The target is a bacterial TonB-dependent receptor.

Target sequence: MSLRPIQLAVLCGGLAIGAVAGAPAHAETSIQISLKSRYLTLLDGGKVIGKYPIAIGAPESPTPAGSYAITKMDPAPTYHKKGKVIAPGPKNPVGVRYMAYVQIGTGEYAIHGTAWPSWVKLRSAVSLGCIRMLNNDVIQVFNRVNVGTPVVVTNN

Starting minibinder sequence: QSLEEEEDREYVELFKEPLTQAIDGGSRDWRRFRSAFREFVEEKGLSRRRAMRLLRRIMREVLNQ

Here is the predicted structure of the unmutated complex.
Amino acid sequence: MSLRPIQLAVLCGGLAIGAVAGAPAHAETSIQISLKSRYLTLLDGGKVIGKYPIAIGAPESPTPAGSYAITKMDPAPTYHKKGKVIAPGPKNPVGVRYMAYVQIGTGEYAIHGTAWPSWVKLRSAVSLGCIRMLNNDVIQVFNRVNVGTPVVVTNN
Amino acid sequence: QSLEEEEDREYVELFKEPLTQAIDGGSRDWRRFRSAFREFVEEKGLSRRRAMRLLRRIMREVLNQ
């Protein structure tokens, strides 16, 4: 049974080296969120490729620190309020893009756009816990991440 | 002085929507405006005199719309 050196486990060096060298570039993207500075930093291979102002959770509804990953992405989010549906766009409370990264109980935390860019420009603590971005900025992040992209939220 | 006036113009524009929401809202919306303005003054290192002038100008512009 042992005879097929095709298993090549060989194997060994050649295969292991080749496989490791081939890691995809966008598989290395990650998101860091500082609740102290209130900026979102986008990294690719450890290199900063974007840094964006954000609004965060209000003191009574704080954004939870932790290590998370994007769980779903919506390129055209609709907003539902008591039977009303608001189309994606600058008047939508979640703006033009939506990226969830953790579910805690019934609460979903996400990075999304906004209808009120002044609060994001001020980097204010005003949300129910989600991370708000300018609509142009959230598009840039959305185009460079995937489900599974790390999202690390710190108080520093 | 002209740099300061350009900055102050931008700062006033930035606070119009937050102040409009405070006027149209309640005590929570006023606390959000006040907290945002205080944090902004601290971050920019604005003098008390300049901060008061900005606040008066924001109030005037929003109330005169």

All structures and binding effects here are computed rather than measured, and they may be mistaken.

## Round 1: E43D

The binder's Glu43, in helix 2, forms a salt bridge with the target's Arg123. With E43D, predicted affinity falls sharply. Asp43 keeps the bridge, but the binder shifts on the target. Aspartate is one methylene shorter, so reaching the arginine may pull the rest of the interface out of register.

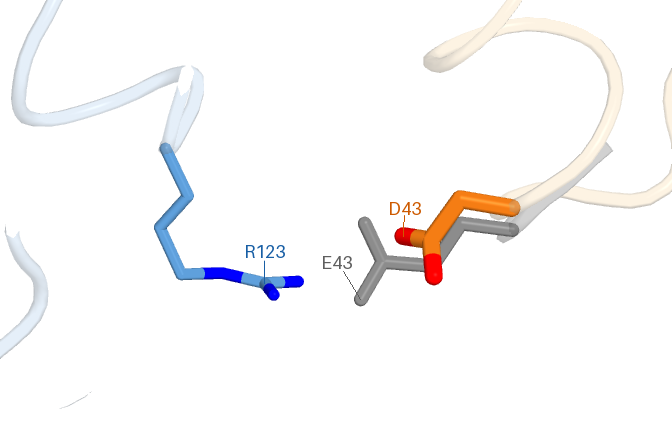
E43D beside the target's Arg123, with the old side chain in gray, the new one in orange and target residues in blue. Throughout, dashed lines are the polar contacts of just the one model drawn; only those that persist from model to model count as bonds in the text.

## Round 2: F33W

F33W enlarges a helix 2 residue that only grazes the target's Trp119. Predicted binding is much weaker, and the complex no longer has a reliable pose. The larger ring may crowd Trp119 or the binder's own helices.

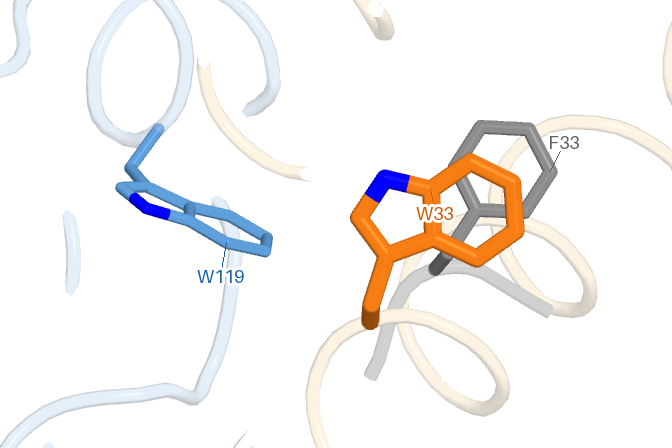
F33W and the target's Trp119.

## Round 3: E17Q

Glu17, in the binder's helix 1, lightly touches the target's Trp116 and Ser118. E17Q is predicted to be highly damaging, leaving the binder's placement uncertain. Glutamine keeps the shape but drops the charge, which suggests that the charge matters, although such faint contacts do not show why.

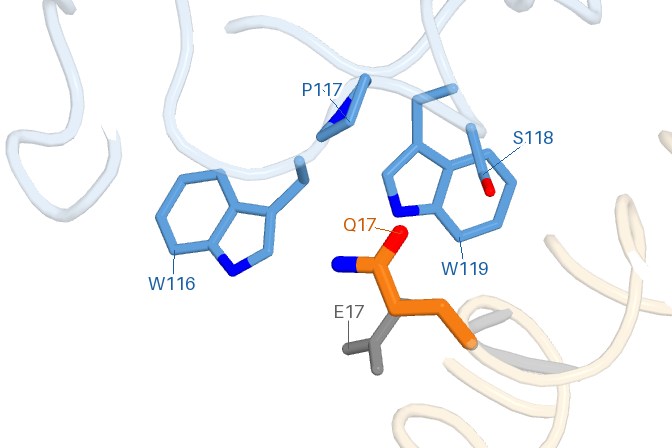
E17Q overlaid on the working design's pose, near the target's Trp116, Pro117, Ser118 and Trp119.

## Round 4: P18A

P18A replaces a helix 1 proline that rests against the target's Ser118 and Trp119. Predicted affinity decreases steeply, and no dependable pose emerges. Alanine usually suits a helix, but here the proline ring probably supplies both a packing surface and a particular backbone shape.

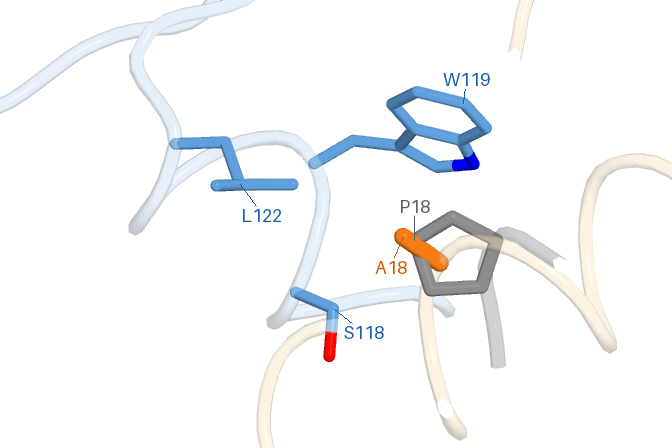
P18A overlaid on the working design's pose, with the target's Ser118, Trp119 and Leu122.

## Round 5: F15I

The binder's Phe15, in helix 1, packs against the target's Leu122. After F15I, predicted binding is far weaker. Ile15 makes no lasting contact with the target, probably because it lacks the ring's reach and broad face.

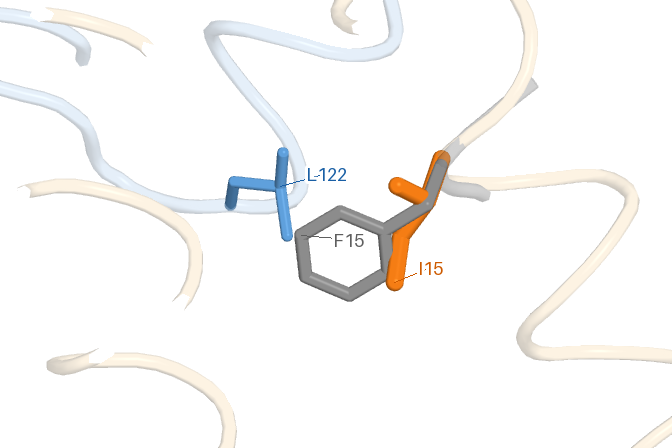
F15I and the target's Leu122.

## Round 6: A36S

A36S adds a hydroxyl to a helix 2 residue that just brushes the target's Trp119 and Ser124. The mutation is predicted to be tolerated, with no clear gain, and Ala36 stays. Ser36 hydrogen-bonds to Ser124, but this may only repay the cost of taking the polar groups out of water.

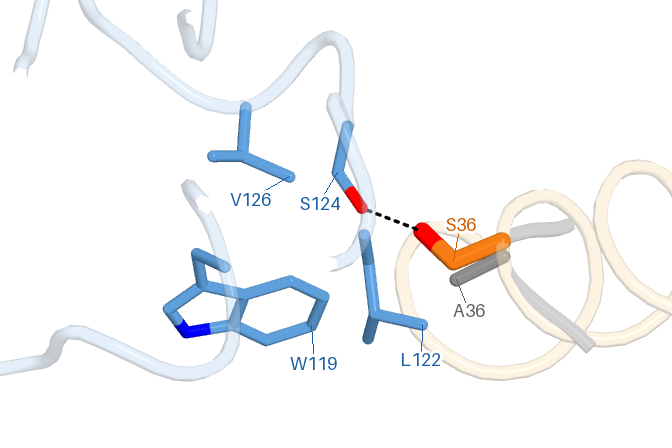
A36S among the target's Trp119, Leu122, Ser124 and Val126.

## Round 7: F15L

F15L puts leucine in place of the binder ring that lies against the target's Leu122. Predicted affinity falls a long way. Leu15 still touches Leu122, but the pose moves. Taken with F15I, this suggests that the site needs phenylalanine's size and shape as well as its hydrophobicity.

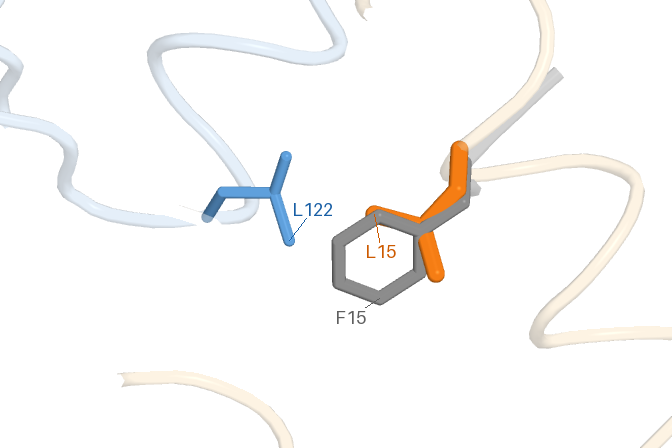
F15L and the target's Leu122.

## Round 8: A36K

The binder's Ala36, at the edge of the target's Trp119 and Ser124, becomes lysine in A36K. The change is predicted to be severely damaging, and the complex cannot be modelled with confidence. Since serine fits, the likely trouble is lysine's length, or its positive charge near the target's Arg38 and Arg123.

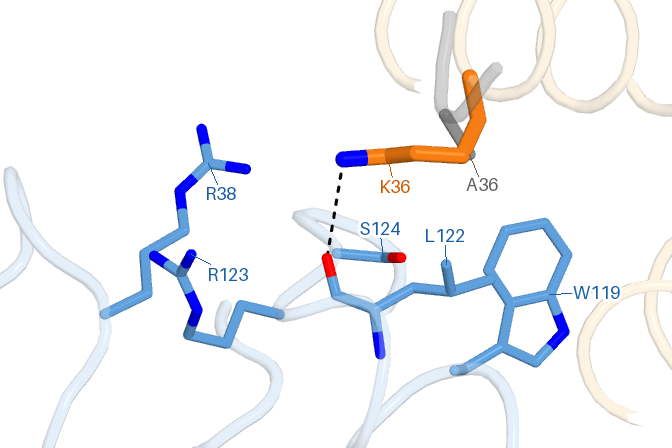
A36K with the target's Arg38, Trp119, Leu122, Arg123 and Ser124.

## Round 9: R32W

Arg32, in the binder's helix 2, lies against the target's Val126 and hydrogen-bonds to its backbone. R32W brings a large decrease in predicted affinity. Trp32 packs against the target's Ala58, Val126, Ser127 and Leu128 and hydrogen-bonds to Glu60, but the backbone bond is gone, as is the salt bridge from the binder's Arg28 to Glu60. The extra packing apparently cannot replace these polar interactions.

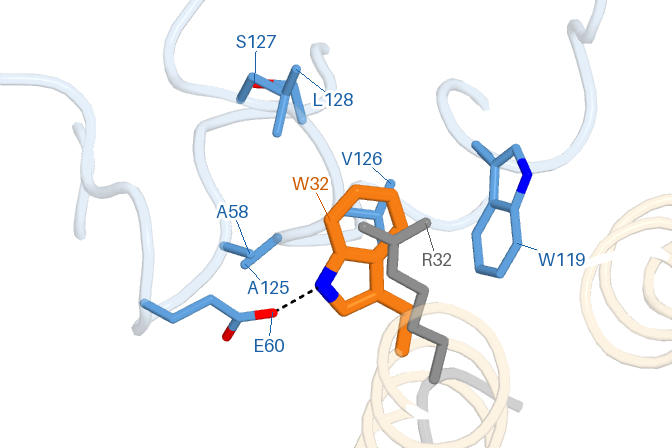
R32W with the target's Ala58, Glu60, Trp119 and Ala125 through Leu128.

## Round 10: L14A

L14A trims a helix 1 residue that packs against the target's Lys121 and Leu122 and whose backbone hydrogen-bonds to Ser118. Predicted binding becomes much weaker, with no trustworthy pose. Alanine could make the same backbone bond, so the missing hydrophobic bulk is the likelier cause.

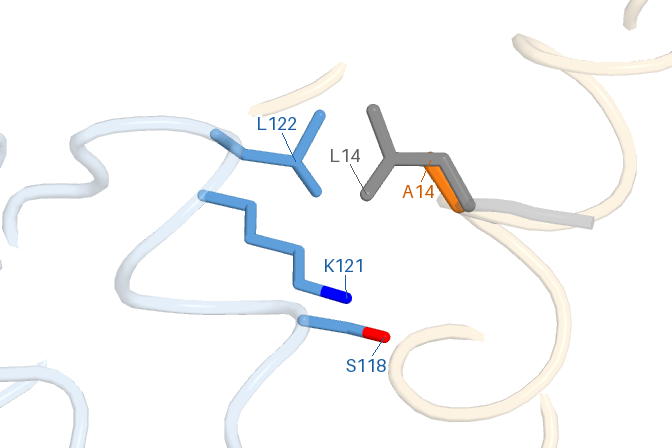
L14A beside the target's Ser118, Lys121 and Leu122.

## Round 11: E17L

E17L makes the binder's Glu17, which skims the target's Trp116 and Ser118, hydrophobic. Predicted affinity falls heavily, and the pose is again uncertain. Leucine and glutamine both remove the carboxylate, so that group may help in a way the contacts do not reveal.

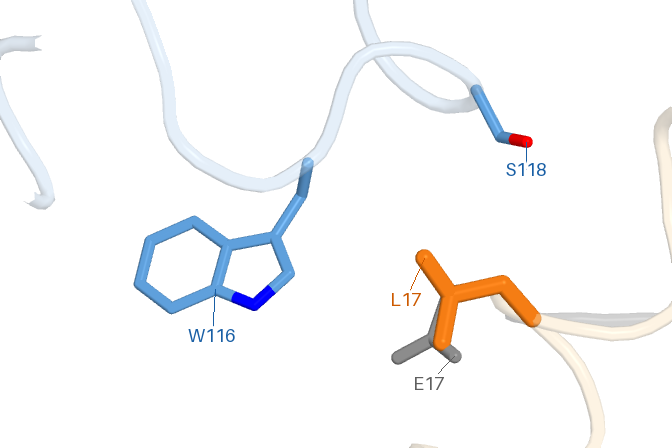
E17L overlaid on the working design's pose, near the target's Trp116 and Ser118.

## Round 12: Q21M

The binder's Gln21, in helix 1, packs against the target's Trp119 and hydrogen-bonds to it. Q21M leaves predicted affinity about the same and is not kept. Met21 preserves the packing without the hydrogen bond, suggesting that a long, flexible nonpolar chain can make up for the amide.

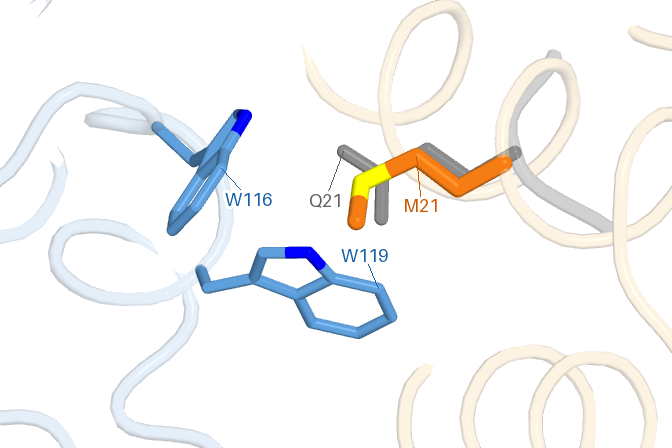
Q21M with the target's Trp116 and Trp119.

## Round 13: F37V

F37V shrinks a helix 2 residue that has no consistent contact with the target. Predicted affinity rises, and this variant becomes the working design. Val37 does not engage the target either, so contacts do not explain the gain. The smaller side chain may let the binder's helices settle differently.

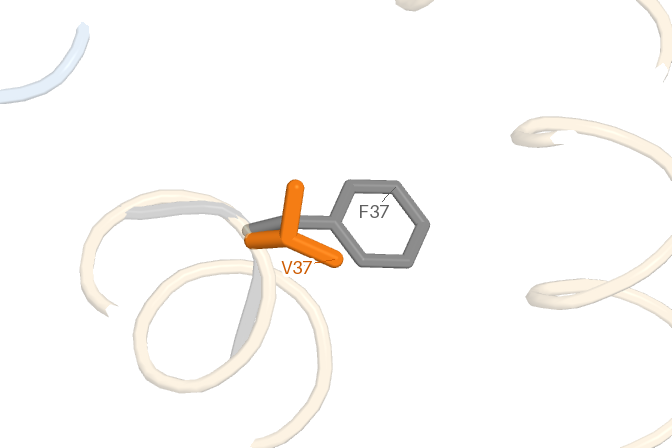
F37V, with no target residue close enough to be drawn.

## Round 14: E39Y

Glu39, in the binder's helix 2, forms a salt bridge with the target's Arg38. With E39Y, predicted binding is far weaker than for the working design, and no convincing pose remains. Tyrosine cannot supply the negative charge, and its bulk may add to the problem.

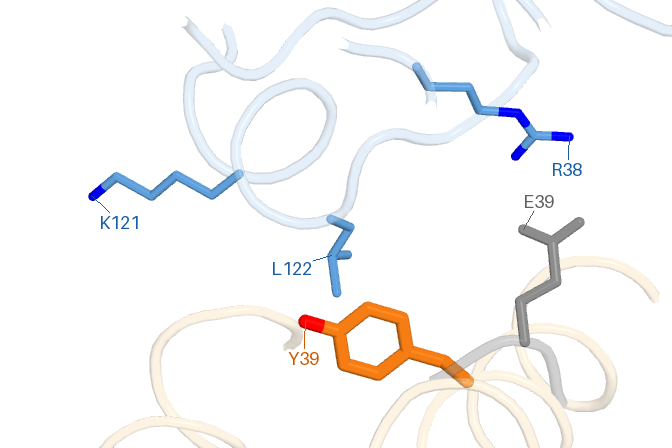
E39Y overlaid on the working design's pose, with the target's Arg38, Lys121 and Leu122.

## Round 15: D29M

D29M replaces a helix 2 aspartate that makes no stable contact with the target. The mutation is predicted to be advantageous and joins F37V in the working design. Met29 packs against the target's Trp119, and the binder's Gln21 now also reaches Trp116. A flexible nonpolar chain probably covers the exposed indole better than a short, charged one can.

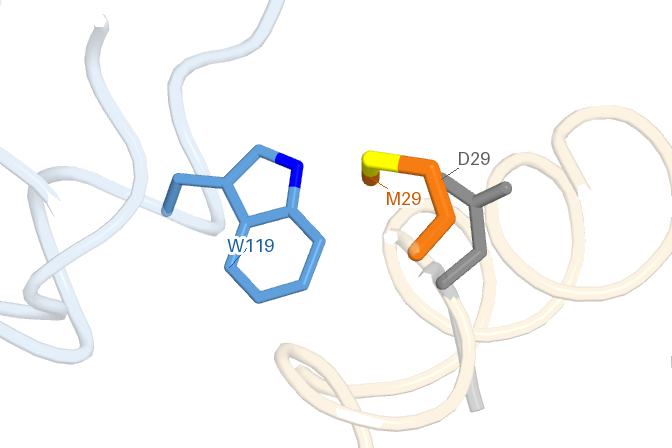
D29M and the target's Trp119.

## Round 16: Y11V

The binder's Tyr11, in helix 1, has no regular contact with the target. Predicted affinity is essentially unchanged by Y11V, so tyrosine stays. Val11 also stays clear of the target, which probably explains the small effect. The binder's Arg28 regains a salt bridge to the target's Glu60, without evident benefit.

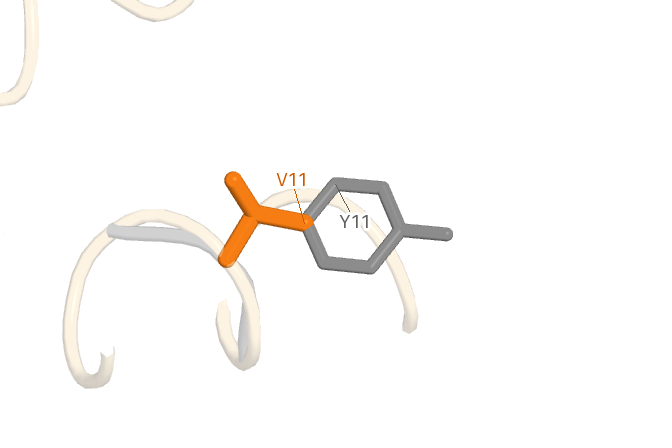
Y11V, with no target residue near enough to be shown.

## Round 17: R31N

In the working design, Arg31 of helix 2 forms a salt bridge with the target's Glu60. R31N is predicted to be tolerated, with no real change, and is not carried forward. Asn31 loses touch with the target. The bridge may be dispensable because the binder's neighboring Arg32 can also pair with Glu60.

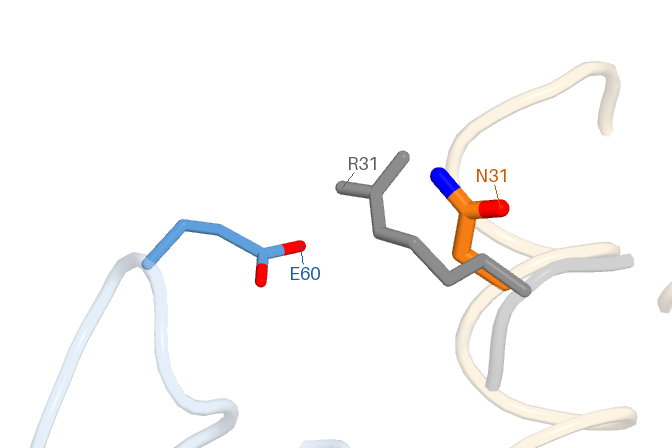
R31N and the target's Glu60.

## Round 18: Q21I

The binder's Gln21 now packs against the target's Trp116 and Trp119 and hydrogen-bonds to Trp119. Q21I produces a large fall in predicted affinity. Ile21 keeps the packing but loses the hydrogen bond, while the binder's Glu17 gains packing and hydrogen bonds with the target's Ser118. Methionine also lacked the bond to Trp119 and was tolerated, albeit in an earlier design, so isoleucine's stiff, beta-branched shape is the likelier problem.

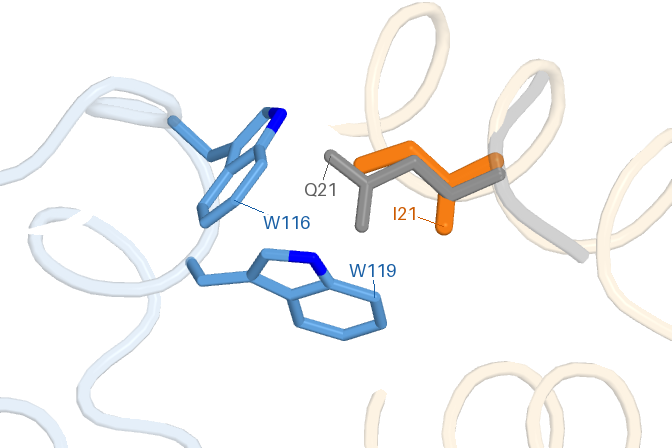
Q21I with the target's Trp116 and Trp119.

## What this target wants

The best design overall carries D29M/F37V. It has stronger predicted binding than the starting minibinder and a confidently modelled interface.

Final sequence: QSLEEEEDREYVELFKEPLTQAIDGGSRMWRRFRSAVREFVEEKGLSRRRAMRLLRRIMREVLNQ

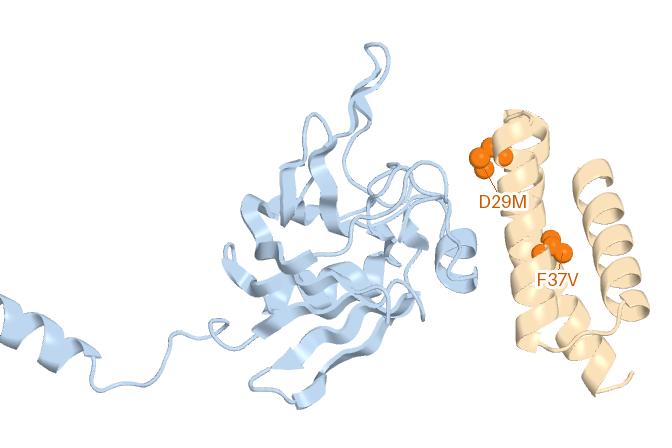
The final complex, with the target in pale blue, the binder in pale orange and the side chains that differ from the start as orange spheres.

The predictions favor closely fitted cover for the target's Trp116, Trp119 and Leu122. On the binder, that means Leu14 and aromatic Phe15 against Leu122, together with the untested Phe40. Trp119 is best served by Pro18, a flexible glutamine or methionine at position 21, and Met29. Glu17 rests against Trp116 and appears to need its charge.

Around this patch, the predictions favor complementary charges with enough reach: the binder's Glu39 for the target's Arg38, Glu43 for Arg123, and Arg32 for Glu60 and the loop at Val126. Position 36 should stay small, and valine is preferred to phenylalanine at 37, away from the interface. Positions 11 and 31 seem more forgiving.

The changes to avoid are smaller side chains at binder positions 14, 15, 18 and 43, neutral ones at 17 and 39, beta-branching at 21, and added bulk at 32, 33 and 36. New contacts alone are a poor guide, since several variants gain them while predicted affinity stays level or falls.